Designing a minibinder against a urease superfamily metal-dependent hydrolase from Xanthomonadaceae

Target sequence: MDRASGLAALNTVLTTRLASRTAIAVAVGVHPSQVSRIAAGHFKKLEGHALRVCKFAQNLLLQHGSEGNAQVEALGRKMLELVSSRPEVATALNVMLDAMLNQAPGGRLAGPRPG

Starting binder: MSELEKAVAEAGKDDPEAEKRLIEKTRGLMRLVEEAATTDNPEVKKYHFMGANIILARIVELIEEQAKARQ

Here is the predicted structure of the unmutated complex.
């Protein structure tokens, strides 16, 4: 795990609120202020506390992804492709959100999820 | 970005706390998507992509909760 990947994993966990700074701190055995410091990139080498925190974040993301929100994951991949090949990222995302906003809860396949 | 925020704000307009949460999540989504698009580091791209999917799923859930509350 390089420094950029570790920071990306940690900041993604925090931005998505998949875990709080406190929850990470308890799980890893460090002070919450250390998690904040590490997320800000205030360390030189990815080792010690920084490595343990970033590894925990990485494992949490990989586990969450394997639990499979396939529809949302496919939509996310399509958004990434549009950004990479089209300069109008905001327009594409706006169209997708408009489609989602037009879907009523009761009209979502005539009730709760099938299955 | 401005249009995306407007659409999300409309979904939560009758509940200021819901509107605030939706706007915050939308900004997080746009940040992660933009960062995933501009990096050439495949691990960084993967993590930001996974995060964008998580936030998008949560945005959908919040919009559905607001629509249900208005029934």
């Amino acid at each position: 795990m390089d420094r950029a990947s570790g920071l990306a994993a940690l900041n993604t966990v925090l931005t998505t609120r998949l875990a709080s700074r406190t929850a990470i701190a308890v799980a890893v055995g460090v002070h919450p202020s250390q998690v904040s410091r590490i997320a800000a990139g205030h360390f030189k080498k990815l080792e010690g506390h920084a490595l343990r925190v970033c590894k925990f974040a990485q494992n949490l993301l990989l586990q969450h992804g394997s639990e499979g929100n396939a529809q949302v994951e496919a939509l996310g991949r399509k958004m990434l492709e549009l950004v990479s090949s089209r300069p109008e990222v905001a327009t594409a995302l706006n169209v997708m959100l408009d489609a989602m906003l037009n879907q009523a809860p009761g009209g979502r396949l005539a009730g709760p999820r099938p299955g | 970005m401005s249009e995306l925020e407007k659409a999300v704000a409309e979904a939560g307009k009758d509940d200021p706390e819901a509107e605030k949460r939706l706007i915050e999540k939308t900004r997080g989504l746009m940040r992660l998507v933009e960062e995933a698009a501009t990096t050439d580091n495949p691990e960084v791209k993967k993590y930001h992509f996974m995060g964008a999917n998580i936030i998008l799923a949560r945005i959908v859930e919040l919009i559905e909760e607001q629509a249900k509350a208005r029934q």

Nothing here is measured: all structures and binding effects are computational predictions.

Design 1. Is predicted binding better after swapping A to E at position 67 of the starting binder, our first baseline? Result: Not better; about the same. Neither side chain at this third-helix position keeps steady contact with the target, so the added charge has no evident partner. The pose shifts, but the baseline stays.

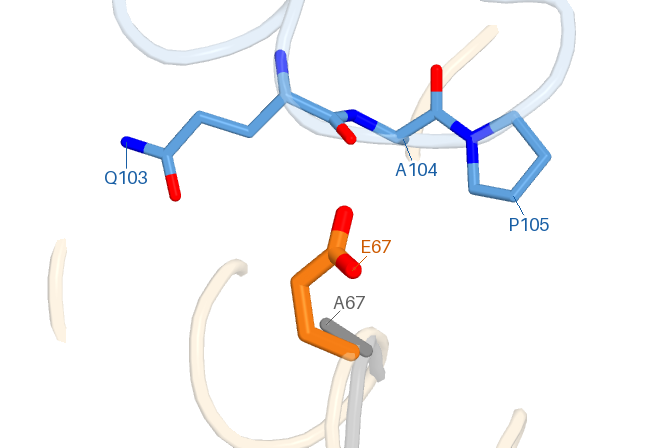
A to E at position 67 near target Q103, A104 and P105, with the old binder laid onto the new pose, the old side chain gray, the new one orange and target residues blue. Dashes in these pictures mark polar contacts in a single prediction; the description keeps to bonds found in a majority of the models.

Design 2. What is the expected affinity change for N to F at position 53? Result: An increase. In the third helix, N53 rests against target E73. The pose shifts, and F53 lies against target Q71, V72, L75 and M100, a largely nonpolar patch that probably suits a ring better than a polar amide. Binder I63 also gains target L82, while binder Y47 loses target Q58. This becomes the baseline.

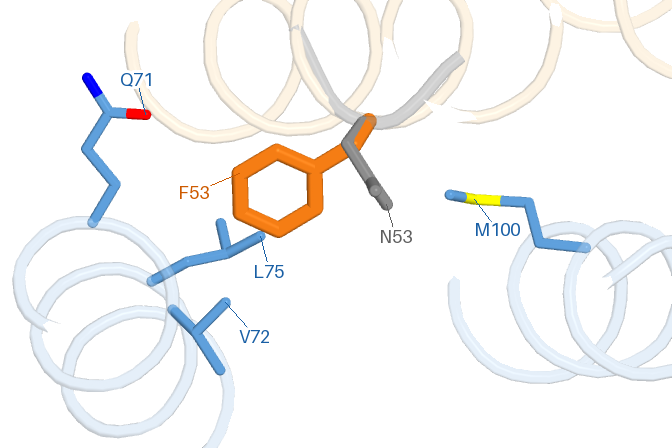
N to F at position 53 with target Q71, V72, L75 and M100, the old binder laid onto the new pose.

Design 3. Would V to A at position 44 hurt how this binder sticks to the target? Result: No, it is predicted to help. Early in the third helix, V44 packs against target A4 and A8, whereas A44 only grazes those and S5. The smaller side chain may let its neighbors settle closer: binder N41 reaches target A4 and binder Y47 regains target Q58, though binder L56 loses target L75. The baseline now carries F53 and A44.

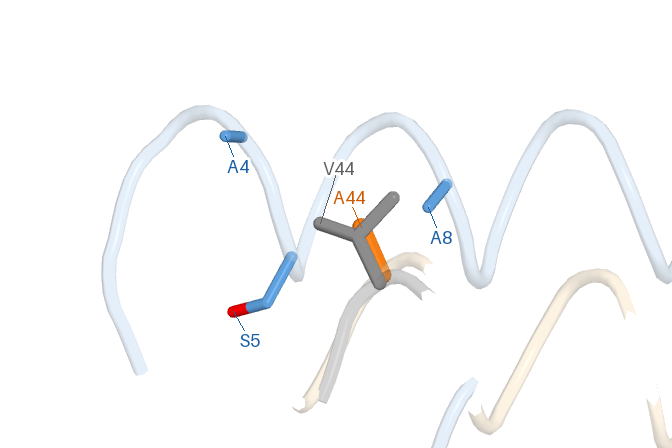
V to A at position 44 with target A4, S5 and A8.

Design 4. Is predicted binding better after M to S at position 50 and Q to Y at position 66? Result: No, it is worse. Both sit in the third helix. M50 lies against target L61, a nonpolar contact that the short, polar serine loses. Position 66 has no lasting contact either way. Losing the methionine is the likelier cause, but the swaps are not tested separately.

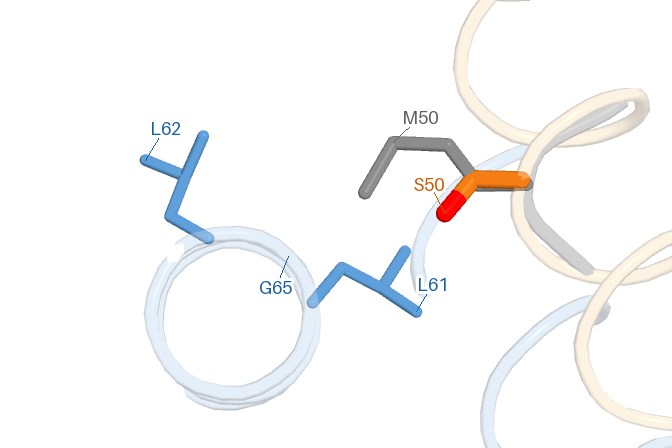
M to S at position 50 with target L61, L62 and G65.

Design 5. What is the expected affinity change for I to L at position 63? Result: None to speak of. This third-helix isoleucine touches target L82 and V89. Leucine keeps L82, drops V89 and adds a backbone hydrogen bond with target R86, while binder Y47 loses target Q58. The trade appears even, and I63 stays.

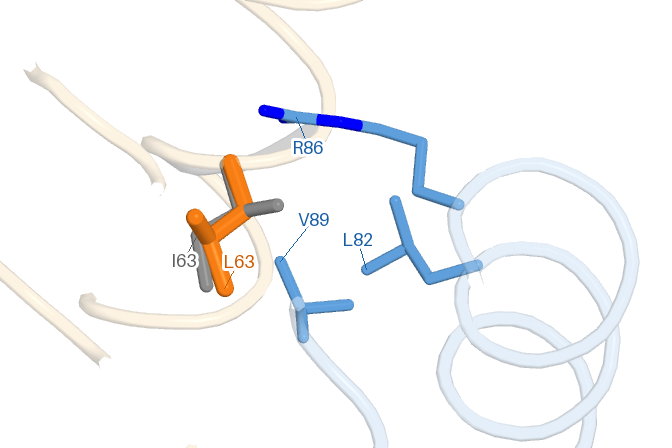
I to L at position 63 with target L82, R86 and V89.

Design 6. Would A to S at position 57 hurt binding? Result: No, the model suggests no real effect. A57, midway along the third helix, sits against target L75, which the more polar serine only brushes. Target K78 loses its salt bridge with binder E64 but gains contact with binder E61. Either small residue seems tolerable, and A57 stays.

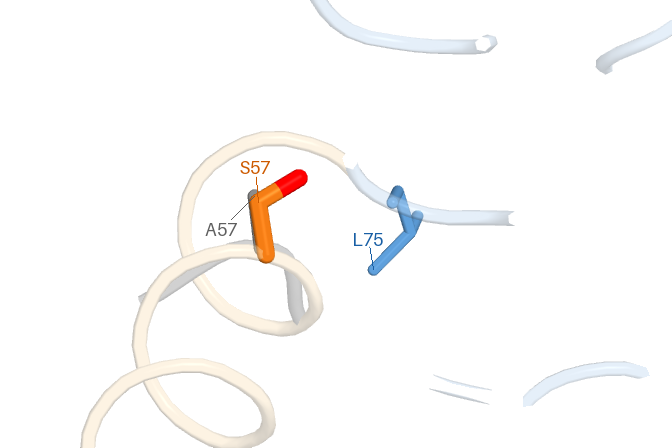
A to S at position 57 with target L75.

Design 7. Is predicted binding better after E to F at position 43? Result: Not better; essentially unchanged. At the start of the third helix, both side chains merely skim target S5, so the ring finds little surface to cover. Binder E64 gains target L82 and binder L29 loses target M96. The baseline holds.

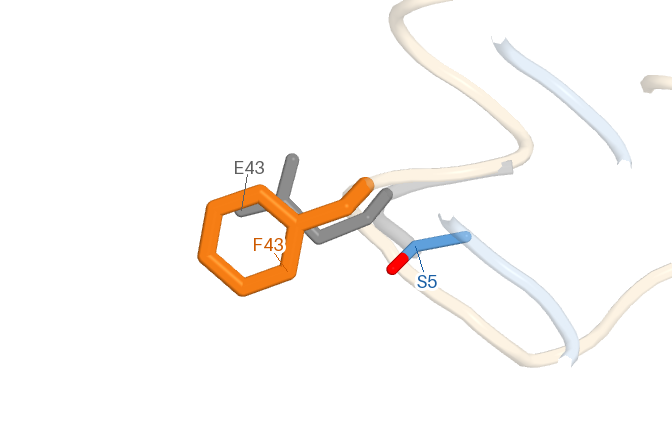
E to F at position 43 with target S5.

Design 8. What is the expected affinity change for T to Q at position 26? Result: A decrease. T26, in the second helix, lightly touches target M96, and the longer glutamine makes no stable contact. Binder L4 also loses M96, and binder F53 and V60 lose target L75. The swap may unsettle nonpolar packing well beyond its own position.

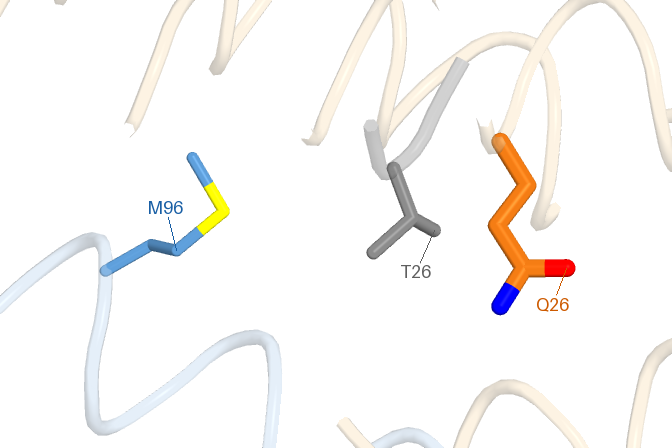
T to Q at position 26 with target M96.

Design 9. Would E to R at position 10 and I to V at position 54 hurt binding? Result: Yes, the pair is predicted to hurt. In the first helix, E10 grazes target R86 and E88, and R10 grazes only R86, a like charge. In the third helix, I54 touches target T16, L18 and H64, but the shorter valine reaches only T16. Either the charge reversal or the lost reach could be responsible.

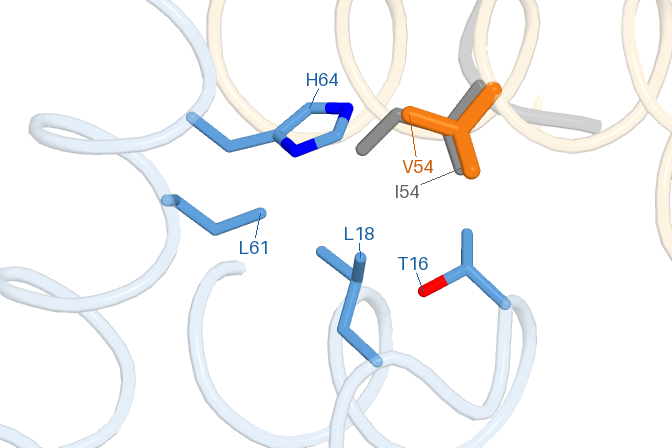
I to V at position 54 with target T16, L18, L61 and H64.

Design 10. Is predicted binding better after I to A at position 54? Result: No, it is far worse. Alanine gives up the isoleucine's hold on target T16, L18 and H64. Binder Y47, A52 and E64 also lose their links to target Q58, M100 and K78, respectively. This lone swap suggests that nonpolar bulk at 54 anchors the helix, which also fits the valine result.

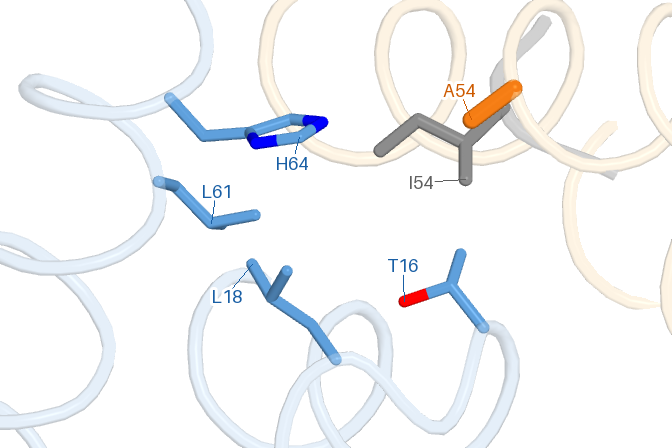
I to A at position 54 with target T16, L18, L61 and H64.

Design 11. What is the expected affinity change for A to P at position 11? Result: A decrease. A11 has a faint contact with target R86 that proline loses. Proline cannot donate a backbone hydrogen bond and may distort the first helix. The pose shifts, with binder L4 leaving target A92 and M96 and binder A37 leaving target Q103. A new salt bridge from binder E24 to target R17 apparently does not compensate.

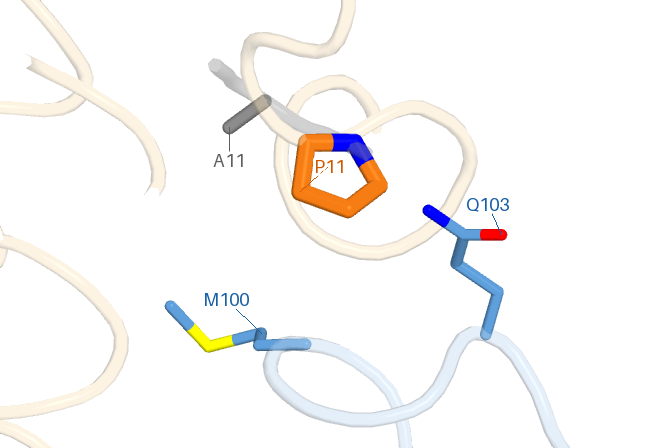
A to P at position 11 with target M100 and Q103, the old binder laid onto the new pose.

Design 12. Would A to D at position 67 hurt binding? Result: No, the prediction shows little effect. In the current baseline, A67 just reaches target R86. Aspartate lies against that arginine and forms a salt bridge, but water may compete for such a pair at the interface's edge. As with the earlier glutamate, an acid here brings no clear gain, and A67 stays.

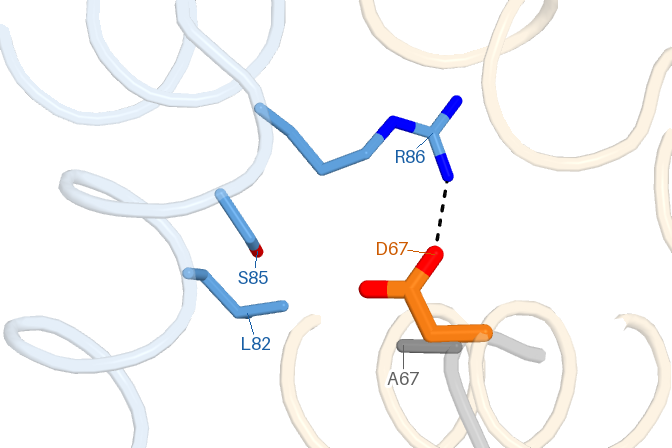
A to D at position 67 with target L82, S85 and R86.

Design 13. Is predicted binding better after R to Y at position 31? Result: Not better; much the same. R31, in the second helix, brushes target T15, and tyrosine brushes N11 and T15, while binder A52 loses target M100. The ring probably buries too little surface to matter. The baseline holds.

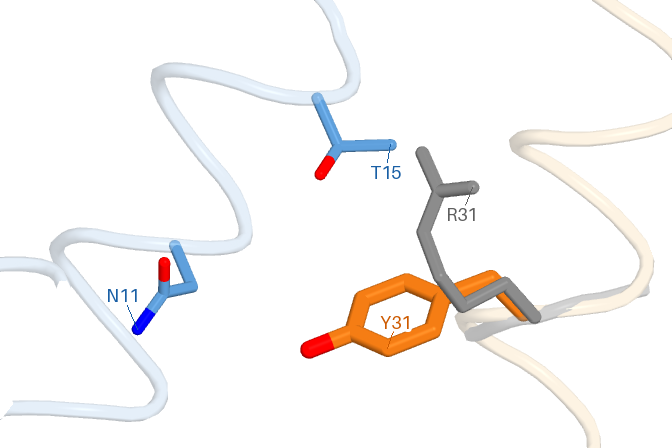
R to Y at position 31 with target N11 and T15.

Design 14. What is the expected affinity change for A to Y at position 36? Result: A decrease. Late in the second helix, A36 hardly touches target Q103. Tyrosine hydrogen-bonds to the backbone of target M100 and rests on A104, but binder L4 loses target A92 and binder A52 loses target M100. The large ring may win its contacts by displacing better ones.

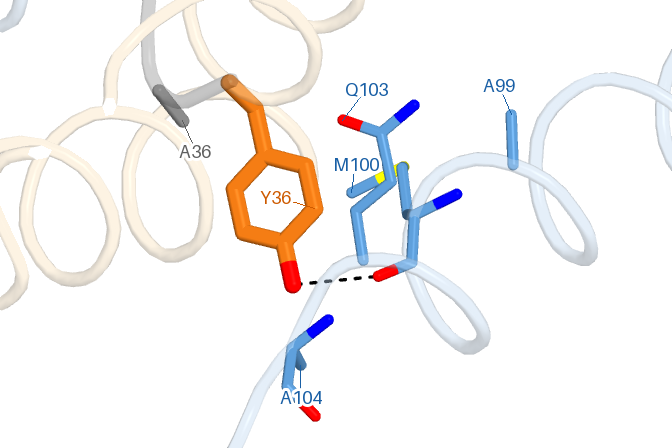
A to Y at position 36 with target A99, M100, Q103 and A104.

Design 15. Would K to R at position 45 and A to L at position 52 hurt binding? Result: Yes, they are predicted to hurt. Both lie in the third helix. Arginine loses the lysine's slight contact with target Q103, and leucine touches target M100 just as alanine does. Binder F49 loses M100 and binder E64 loses packing against target K78. Leucine may crowd the site, though neither swap is isolated.

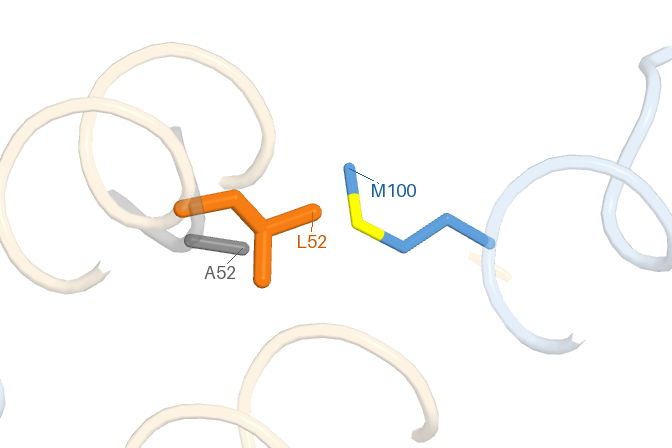
A to L at position 52 with target M100.

Design 16. Is predicted binding better after E to M at position 43? Result: Not better; about level. Like glutamate and phenylalanine, methionine only skims target S5, so a nonpolar side chain seems to offer nothing here. Binder R31 gains a hydrogen bond to target T15, and binder F49 and E64 reach target P105 and L82, without evident benefit. E43 stays.

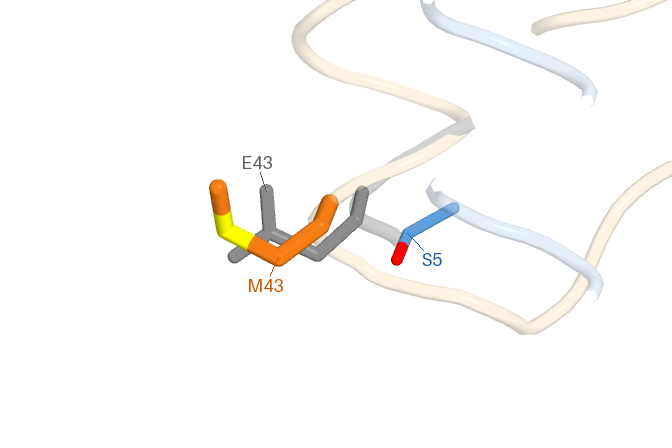
E to M at position 43 with target S5.

Design 17. What is the expected affinity change for L to W at position 29 and I to L at position 55? Result: A large increase. In the second helix, L29 touches target M96, while tryptophan spreads across M96, A99 and M100. Third-helix position 55 touches target T16 before and after. Binder F49 gains target P105, and binder L56 regains target L75. The broad ring on a nonpolar surface is a plausible cause, but the credit belongs to the pair, and both are kept.

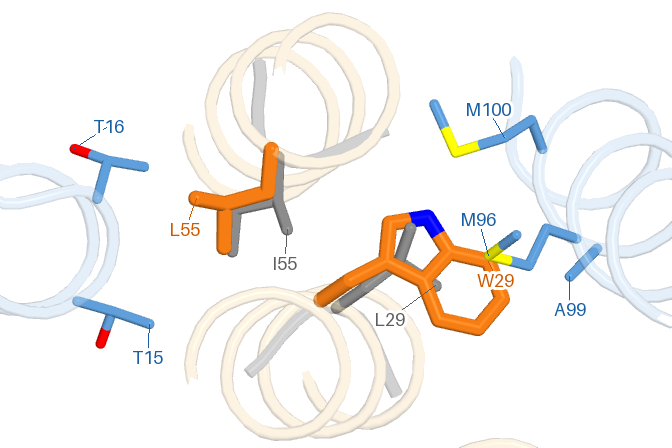
L to W at position 29 and I to L at position 55 with target T15, T16, M96, A99 and M100.

Design 17 is the best overall, with predicted binding far better than the start and a confidently modelled interface. It carries W29, A44, F53 and L55.

Final binder: MSELEKAVAEAGKDDPEAEKRLIEKTRGWMRLVEEAATTDNPEAKKYHFMGAFILLARIVELIEEQAKARQ

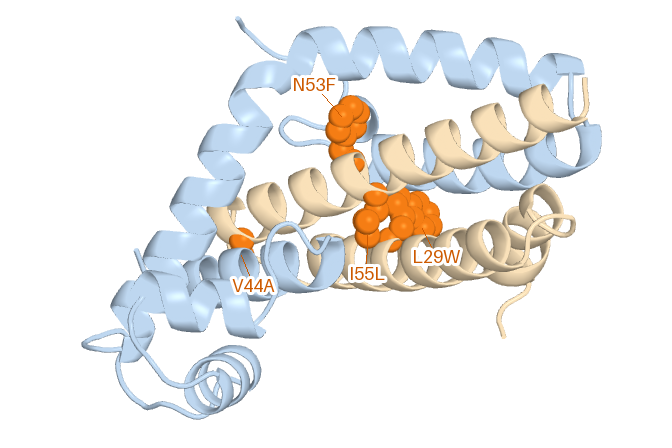
The final complex, with the target pale blue, the binder pale orange and side chains that differ from the start as orange spheres.

For this target, the predictions favor a largely nonpolar interface built around the binder's third helix. They favor aromatic rings at binder 53, against target V72, L75 and M100, and at binder 29, against target M96, A99 and M100, although W29 is tested only alongside L55. Binder 54 needs isoleucine's bulk against target T16 and H64, binder 50 probably needs a long nonpolar side chain for target L61, and binder 44 does better small. Binder L4, F49, L56, V60 and I63 extend the nonpolar face, Y47 hydrogen-bonds to target Q58, and E61 and E64 pair with target K78.

The predictions argue against shrinking binder 54 and against proline at 11, glutamine at 26 or tyrosine at 36. Serine at 50 and leucine at 52 are suspect, though each comes with another swap. The swaps tried at peripheral positions 31, 43 and 67 bring little predicted gain, even when one adds a salt bridge.